Fitting a minibinder to a DUF934 domain

How do you grip a surface that is oily in some places and charged in others? The target, a DUF934 domain-containing protein from Oceanospirillales, mixes aromatic and aliphatic side chains with arginines and acids. A binder has to cover the oily parts without stranding the polar ones.

Target sequence: MPELIVNREVVADTFSYLTVEDAVPATGDVIVPLAVWQDQADSLLARGGRTGVWLASDQLAEDLDERVHQADVVAIEFPKFVDGRGFSTAYLLRNRLNYQGELRAIGDILLDQLFYLQRVGFNAFLLPDGKPAAKGLELLEPISVRYQASTDTPSPLFRQLESA

Our starting point is a helical minibinder of 83 residues: GKENKKKVVKIVKESIKIIKNIKDDEDFYKVYKKTRELDVALKAGGDENAEEKVAKISFAFFLMMIGWISVDQGLKLVLKILN

A model of the two together, with the target as the first chain:
């Protein structure tokens, strides 16, 4: 069962992740694809329950309109490899669009990426099966402590690009 | 082919120019949009690894823009990924 970390606490994930083919329920917490959000944001926000929107790594933050500020969650999906588009989308959501809600990293995220994901603006992490939340919480420690312990080494993300 | 490789090189060169002179989040956004152009160019050239290359190159651009690596280090990584 995947575990969810929000604001450095392990919590239950109450959200259903819908596809474009799913009917949107009248109540409950849903995260919808970008296309559904673009088409139906007003009706989604009028529902009983929380509403989020989900971006694939190849979808641009510009495709979200000002209604994004009313989304309870914005989720960004990461593929099996590091994807700078997801990092850039998070940065732009926080700094250009000033989104202040929950920004959730989902998909094939790696434990050693969590600190850097947090640093660029993610405050929620849906960990894949087999990745324990307790380890994730440990790895979210402040970078200054970790950096001092590893003074000669570039960040793990930089090394992942070099091994390509 | 050769035309698509020239497009890819042009997109990278344009992105690096913006990164070297980055002033604000609008410049950041311009580089971010260049990754969409890069994806189109790589896919048009038939590169089976286009998605992974775009992802990795976009990360190198991101690291350069936020100052975690130098532009010289980032460009070397980009060129290695494109090779």

All structures and outcomes here are computed predictions, plausible but untested by experiment. Each mutant is built on, and compared with, the best design so far, called the template. Edits always refer to the binder.

1. Does Trp68Glu raise binding? Prediction: it doesn't; it lowers it. In a binder loop, Trp68 lies against the target's Tyr116 and Arg119. Glutamate hydrogen-bonds to Tyr116 and reaches Ser155 but leaves Arg119, and the new bond probably cannot replace the broad indole ring.

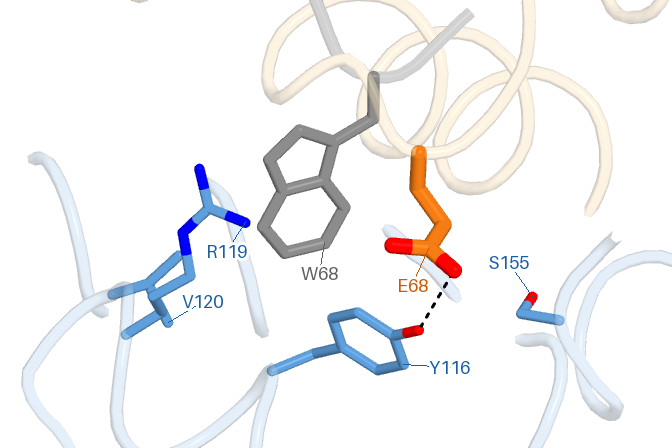
Trp68Glu near target Tyr116, Arg119 and Ser155, with the old side chain gray, the new one orange and target residues blue. In every panel, a dashed line is a polar contact in that particular model; only those that persist from model to model count as bonds in the text.

2. Does Phe28Tyr + Ile69Phe favour or disfavour binding? Prediction: it strongly disfavours it. Phe28, on binder helix 2, touches the target's Ser88, Tyr91 and Leu92, while tyrosine keeps only Tyr91. Loop position 69 meets target Phe158 either way. The added hydroxyl may fit poorly, but neither edit is tested alone.

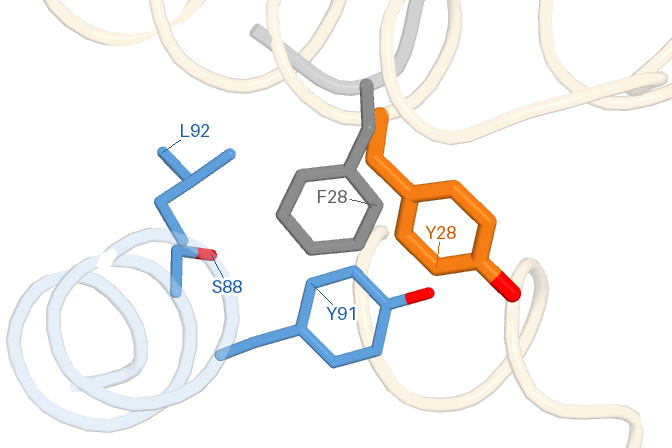
Phe28Tyr beside target Ser88, Tyr91 and Leu92.

3. Would Glu26Arg make the binder better? Prediction: probably not; it looks far worse. Glu26, on helix 2, forms a salt bridge with target Arg96, which the new arginine only grazes. Binder Tyr29 also loses its hydrogen bond to target Glu62. Charge reversal may contribute, as may arginine's bulk.

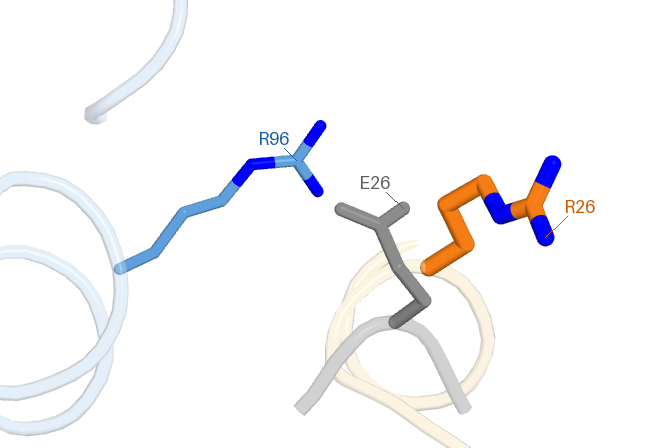
Glu26Arg beside target Arg96.

4. Does Phe28Gln + Tyr29Trp strengthen binding? Prediction: no, it weakens it. Gln28 retains only target Tyr91. Next door, tryptophan still rests on the target's Glu62 and Leu92, but gives up tyrosine's hydrogen bond to Glu62 and its contact with Arg96. Either edit could be responsible.

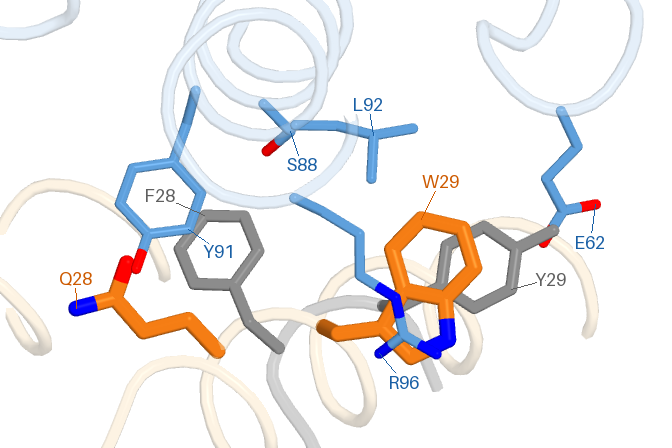
Phe28Gln + Tyr29Trp with target Glu62, Ser88, Tyr91, Leu92 and Arg96.

5. Is Phe59Ile favourable for binding? Prediction: it is highly unfavourable. Phe59, on helix 3, sits in a hydrophobic pocket formed by the target's Val82, Gly84, Phe87, Leu157 and Leu161. With isoleucine, no reliable bound arrangement emerges. It branches right beside the backbone, at the beta carbon, which may suit neither pocket nor helix.

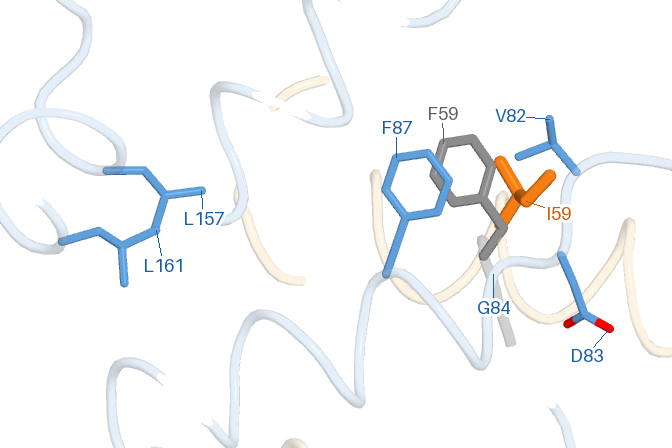
Phe59Ile among target Val82, Gly84, Phe87, Leu157 and Leu161.

6. Would Phe59Leu + Ile66Tyr improve the binder? Prediction: probably, yes. Leucine keeps the pocket contacts except target Leu157, which binder Leu63 picks up. Further along helix 3, Ile66 has no lasting contact, whereas tyrosine meets the target's Tyr91 and Val120 and hydrogen-bonds to the Arg119 backbone. That extra reach plausibly helps, though the credit belongs to the pair. Both edits enter the template.

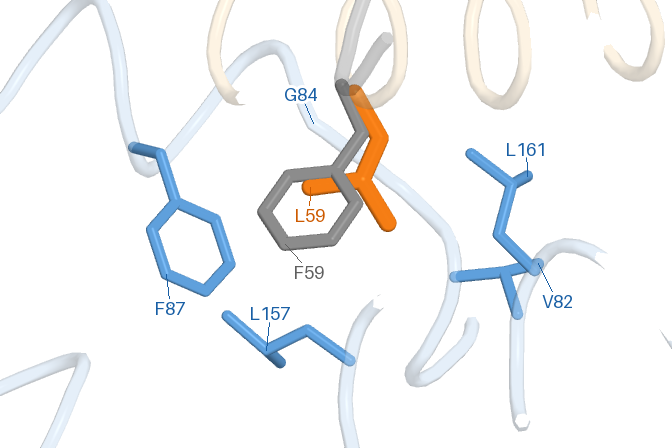
Phe59Leu among target Val82, Gly84, Phe87, Leu157 and Leu161.

7. Does Leu59Phe + Leu63Arg raise binding? Prediction: it doesn't; it lowers it. The binder shifts, the restored Phe59 misses target Leu161, and Arg63 loses leucine's hold on target Leu157. A charge probably suits this oily patch poorly, but the result cannot separate that from the change at 59.

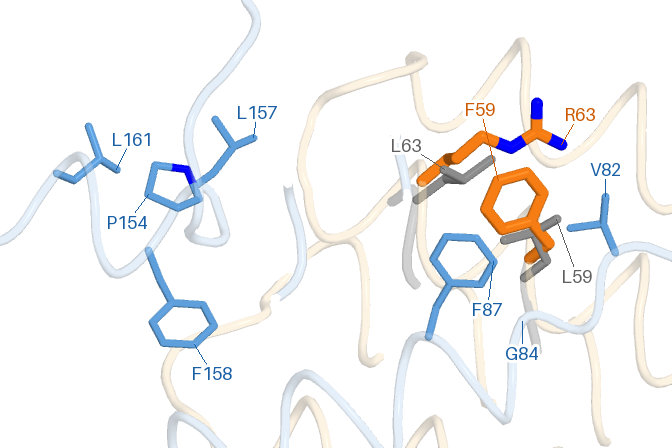
Leu59Phe + Leu63Arg near target Val82, Phe87, Leu157 and Leu161.

8. Does Leu59Pro help or hinder binding? Prediction: it hinders it severely. Leucine's fit against the target's Val82, Gly84, Phe87 and Leu161 gives way to a complex that cannot be placed with confidence. Proline lacks a backbone NH, so it likely distorts helix 3 besides underfilling the pocket.

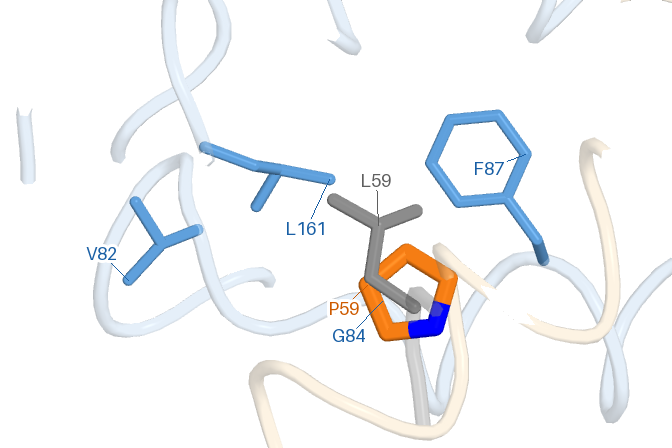
Leu59Pro with target Val82, Gly84, Phe87 and Leu161.

9. Would Tyr29Lys + Ile81Met make a better binder? Prediction: probably not; it looks much worse. Lysine abandons tyrosine's contacts with the target's Glu62, Leu92 and Arg96, and brings a positive charge close to that arginine. On helix 4, Met81 meets target Leu161 more fully than isoleucine does. The lost ring and the repulsion are the likelier culprits.

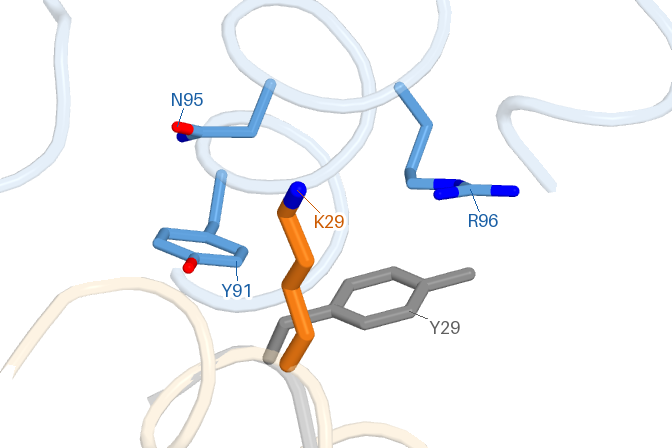
Tyr29Lys near target Tyr91, Asn95 and Arg96, with the old binder overlaid on the new pose.

10. Does Glu26Lys increase binding? Prediction: it doesn't; binding is about flat. The salt bridge to target Arg96 disappears, and lysine finds no regular partner. The bridge therefore seems dispensable here, and charge reversal alone cannot explain mutant 3, whose side chain and template both differ. The template keeps Glu26.

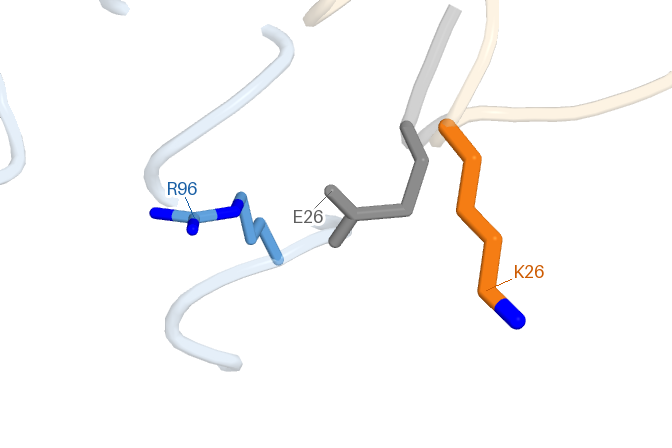
Glu26Lys beside target Arg96.

11. Does Tyr29His + Leu59Val favour or disfavour binding? Prediction: it sharply disfavours it. Smaller residues replace both the tyrosine on target Leu92 and the leucine in the target's Phe87 pocket. The model finds no trustworthy docking, so there are no new contacts to apportion the blame.

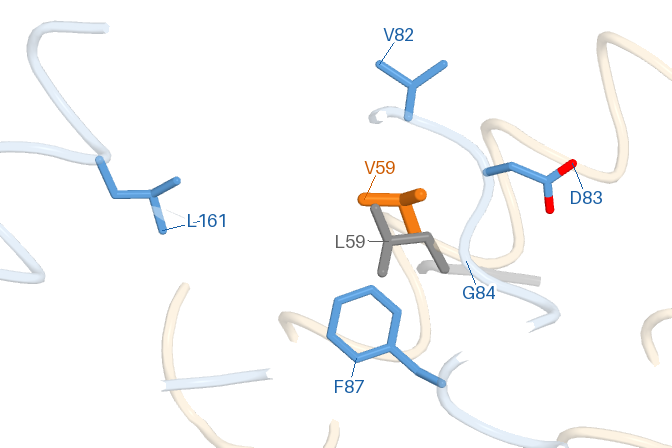
Leu59Val with target Val82, Gly84, Phe87 and Leu161.

12. Would Asn49Lys make the binder better? Prediction: probably, yes. This loop position makes no persistent contact with the target as either residue. Elsewhere, binder Gln73 gains target Phe158 and binder Lys56 leaves target Ala164, but the contacts do not really explain the gain. Lys49 joins the template.

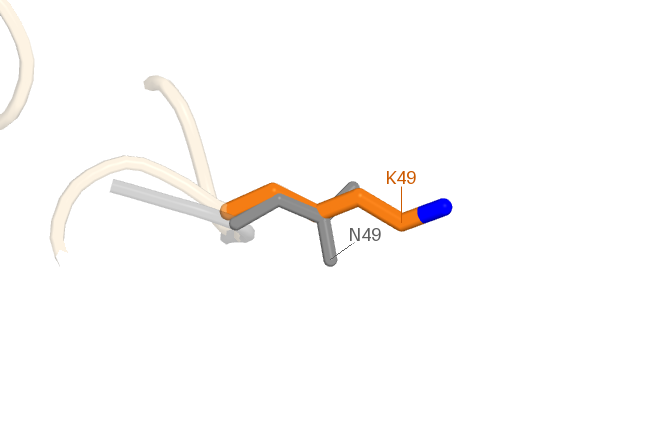
Asn49Lys, with no target residue close enough to draw.

13. Does Tyr66Trp raise binding? Prediction: no, it reduces it. Tryptophan touches the target's Tyr91, Arg119 and Val120, but lacks tyrosine's hydrogen bond to the Arg119 backbone. The slimmer ring with a hydroxyl at its tip seems the better match.

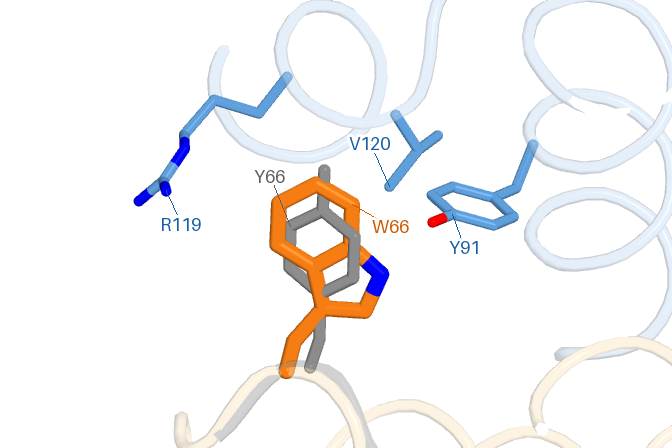
Tyr66Trp against target Tyr91, Arg119 and Val120.

14. Is Leu59Ile + Leu77Phe good or bad for binding? Prediction: it is very unfavourable. Ile59 trades target Val82 for Leu157, while Phe77, on helix 4, keeps leucine's partners, the target's Phe158, Leu161 and Glu162. Since isoleucine also fares badly alone in mutant 5, beta branching is the main suspect.

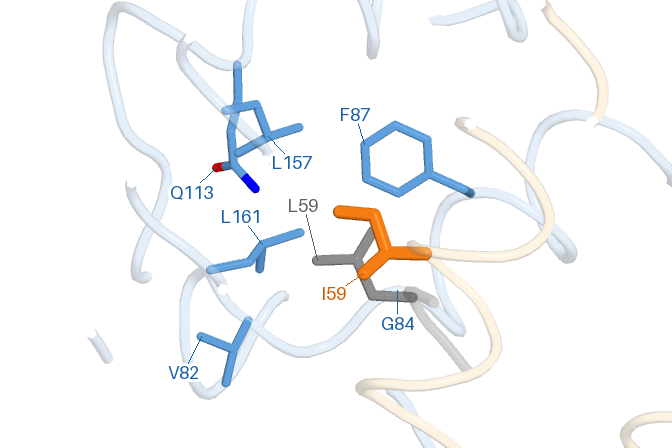
Leu59Ile among target Val82, Gly84, Phe87, Leu157 and Leu161.

15. Would Leu63Pro improve the binder? Prediction: probably not; it looks far worse. Leucine leans on target Leu157, which proline hardly reaches. As at position 59, proline probably also disturbs the helix that carries so much of the interface.

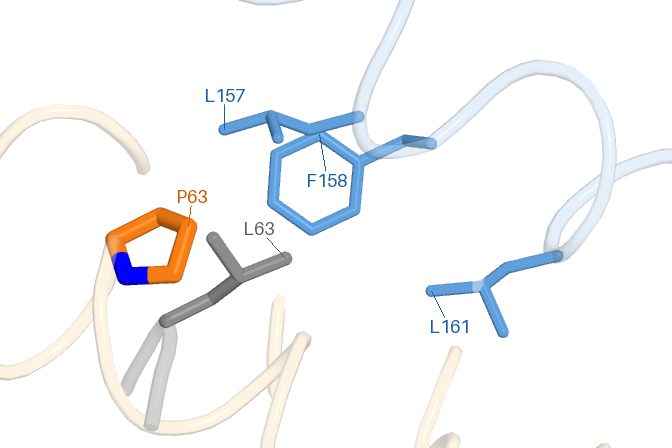
Leu63Pro near target Leu157, Phe158 and Leu161.

16. Does Phe62Trp raise binding? Prediction: it does. On helix 3, tryptophan keeps phenylalanine's contacts with the target's Phe87, Ser88, Tyr91 and Val120 and adds a hydrogen bond to Ser88. An indole offers both an oily face and an NH donor, which seems to suit this mixed patch. Binder Asp25 also gains a salt bridge to target Arg96, while binder Tyr29 loses its bond to target Glu62. Trp62 enters the template.

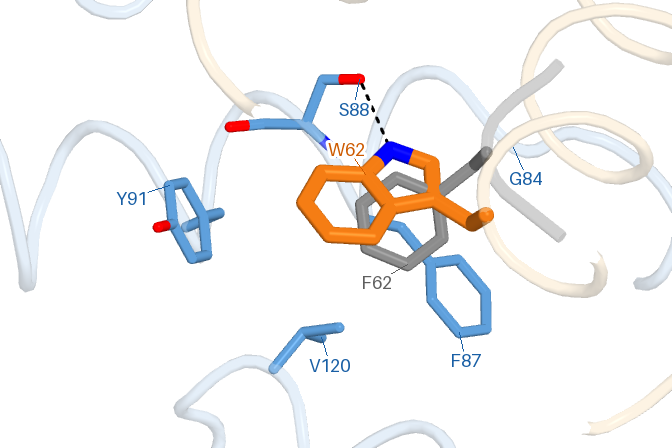
Phe62Trp with target Phe87, Ser88, Tyr91 and Val120.

17. Does Leu59Val + Gln73Val favour or disfavour binding? Prediction: it disfavours it. The shorter Val59 no longer reaches target Phe87, and binder Leu63 slips off target Leu157. Position 73, on helix 4, touches target Phe158 either way. An underfilled pocket is a plausible cause, though unproven.

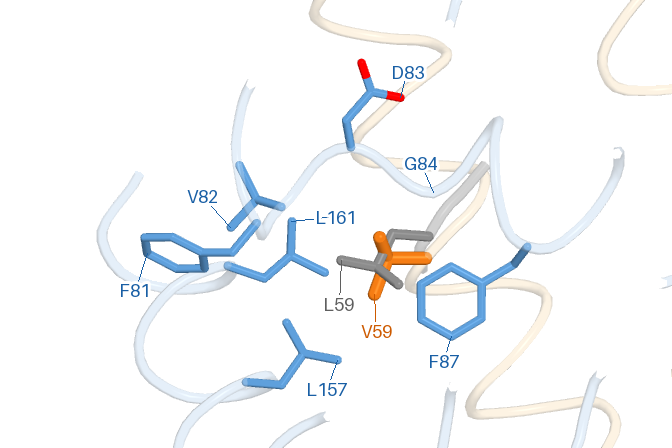
Leu59Val among target Val82, Gly84, Phe87, Leu157 and Leu161.

The best design overall is mutant 16, which carries Asn49Lys + Phe59Leu + Phe62Trp + Ile66Tyr. It is predicted to be far better than the start, with a confidently modelled interface.

Final sequence: GKENKKKVVKIVKESIKIIKNIKDDEDFYKVYKKTRELDVALKAGGDEKAEEKVAKISLAFWLMMYGWISVDQGLKLVLKILN

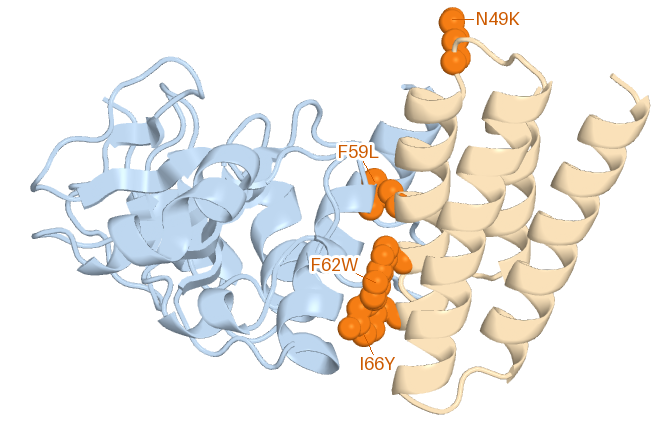
The final complex, with the target pale blue, the binder pale orange and side chains that differ from the start as orange spheres.

So what does this target want? The predictions favour an intact helix 3 at the heart of the interface. Binder Leu59 fills the pocket around target Phe87 and Leu161, where phenylalanine is also workable, and binder Leu63 covers target Leu157. Binder position 62 favours tryptophan, which can both pack against and hydrogen-bond to target Ser88, while 66 favours tyrosine beside target Arg119 and Val120.

Around that core, the predictions support keeping binder Trp68 on target Tyr116 and Arg119, and binder Phe28 and Tyr29 near target Tyr91 and Leu92, although those two are only ever changed in paired edits. Lys49 is favoured for reasons that remain unclear.

The clearest things to avoid are proline at 59 or 63, isoleucine at 59, glutamate at 68 and arginine at 26. Paired edits also count against valine at 59, arginine at 63 and lysine at 29. In these models, matching the shape of each oily patch seems to matter more than simply adding bulk or polar bonds.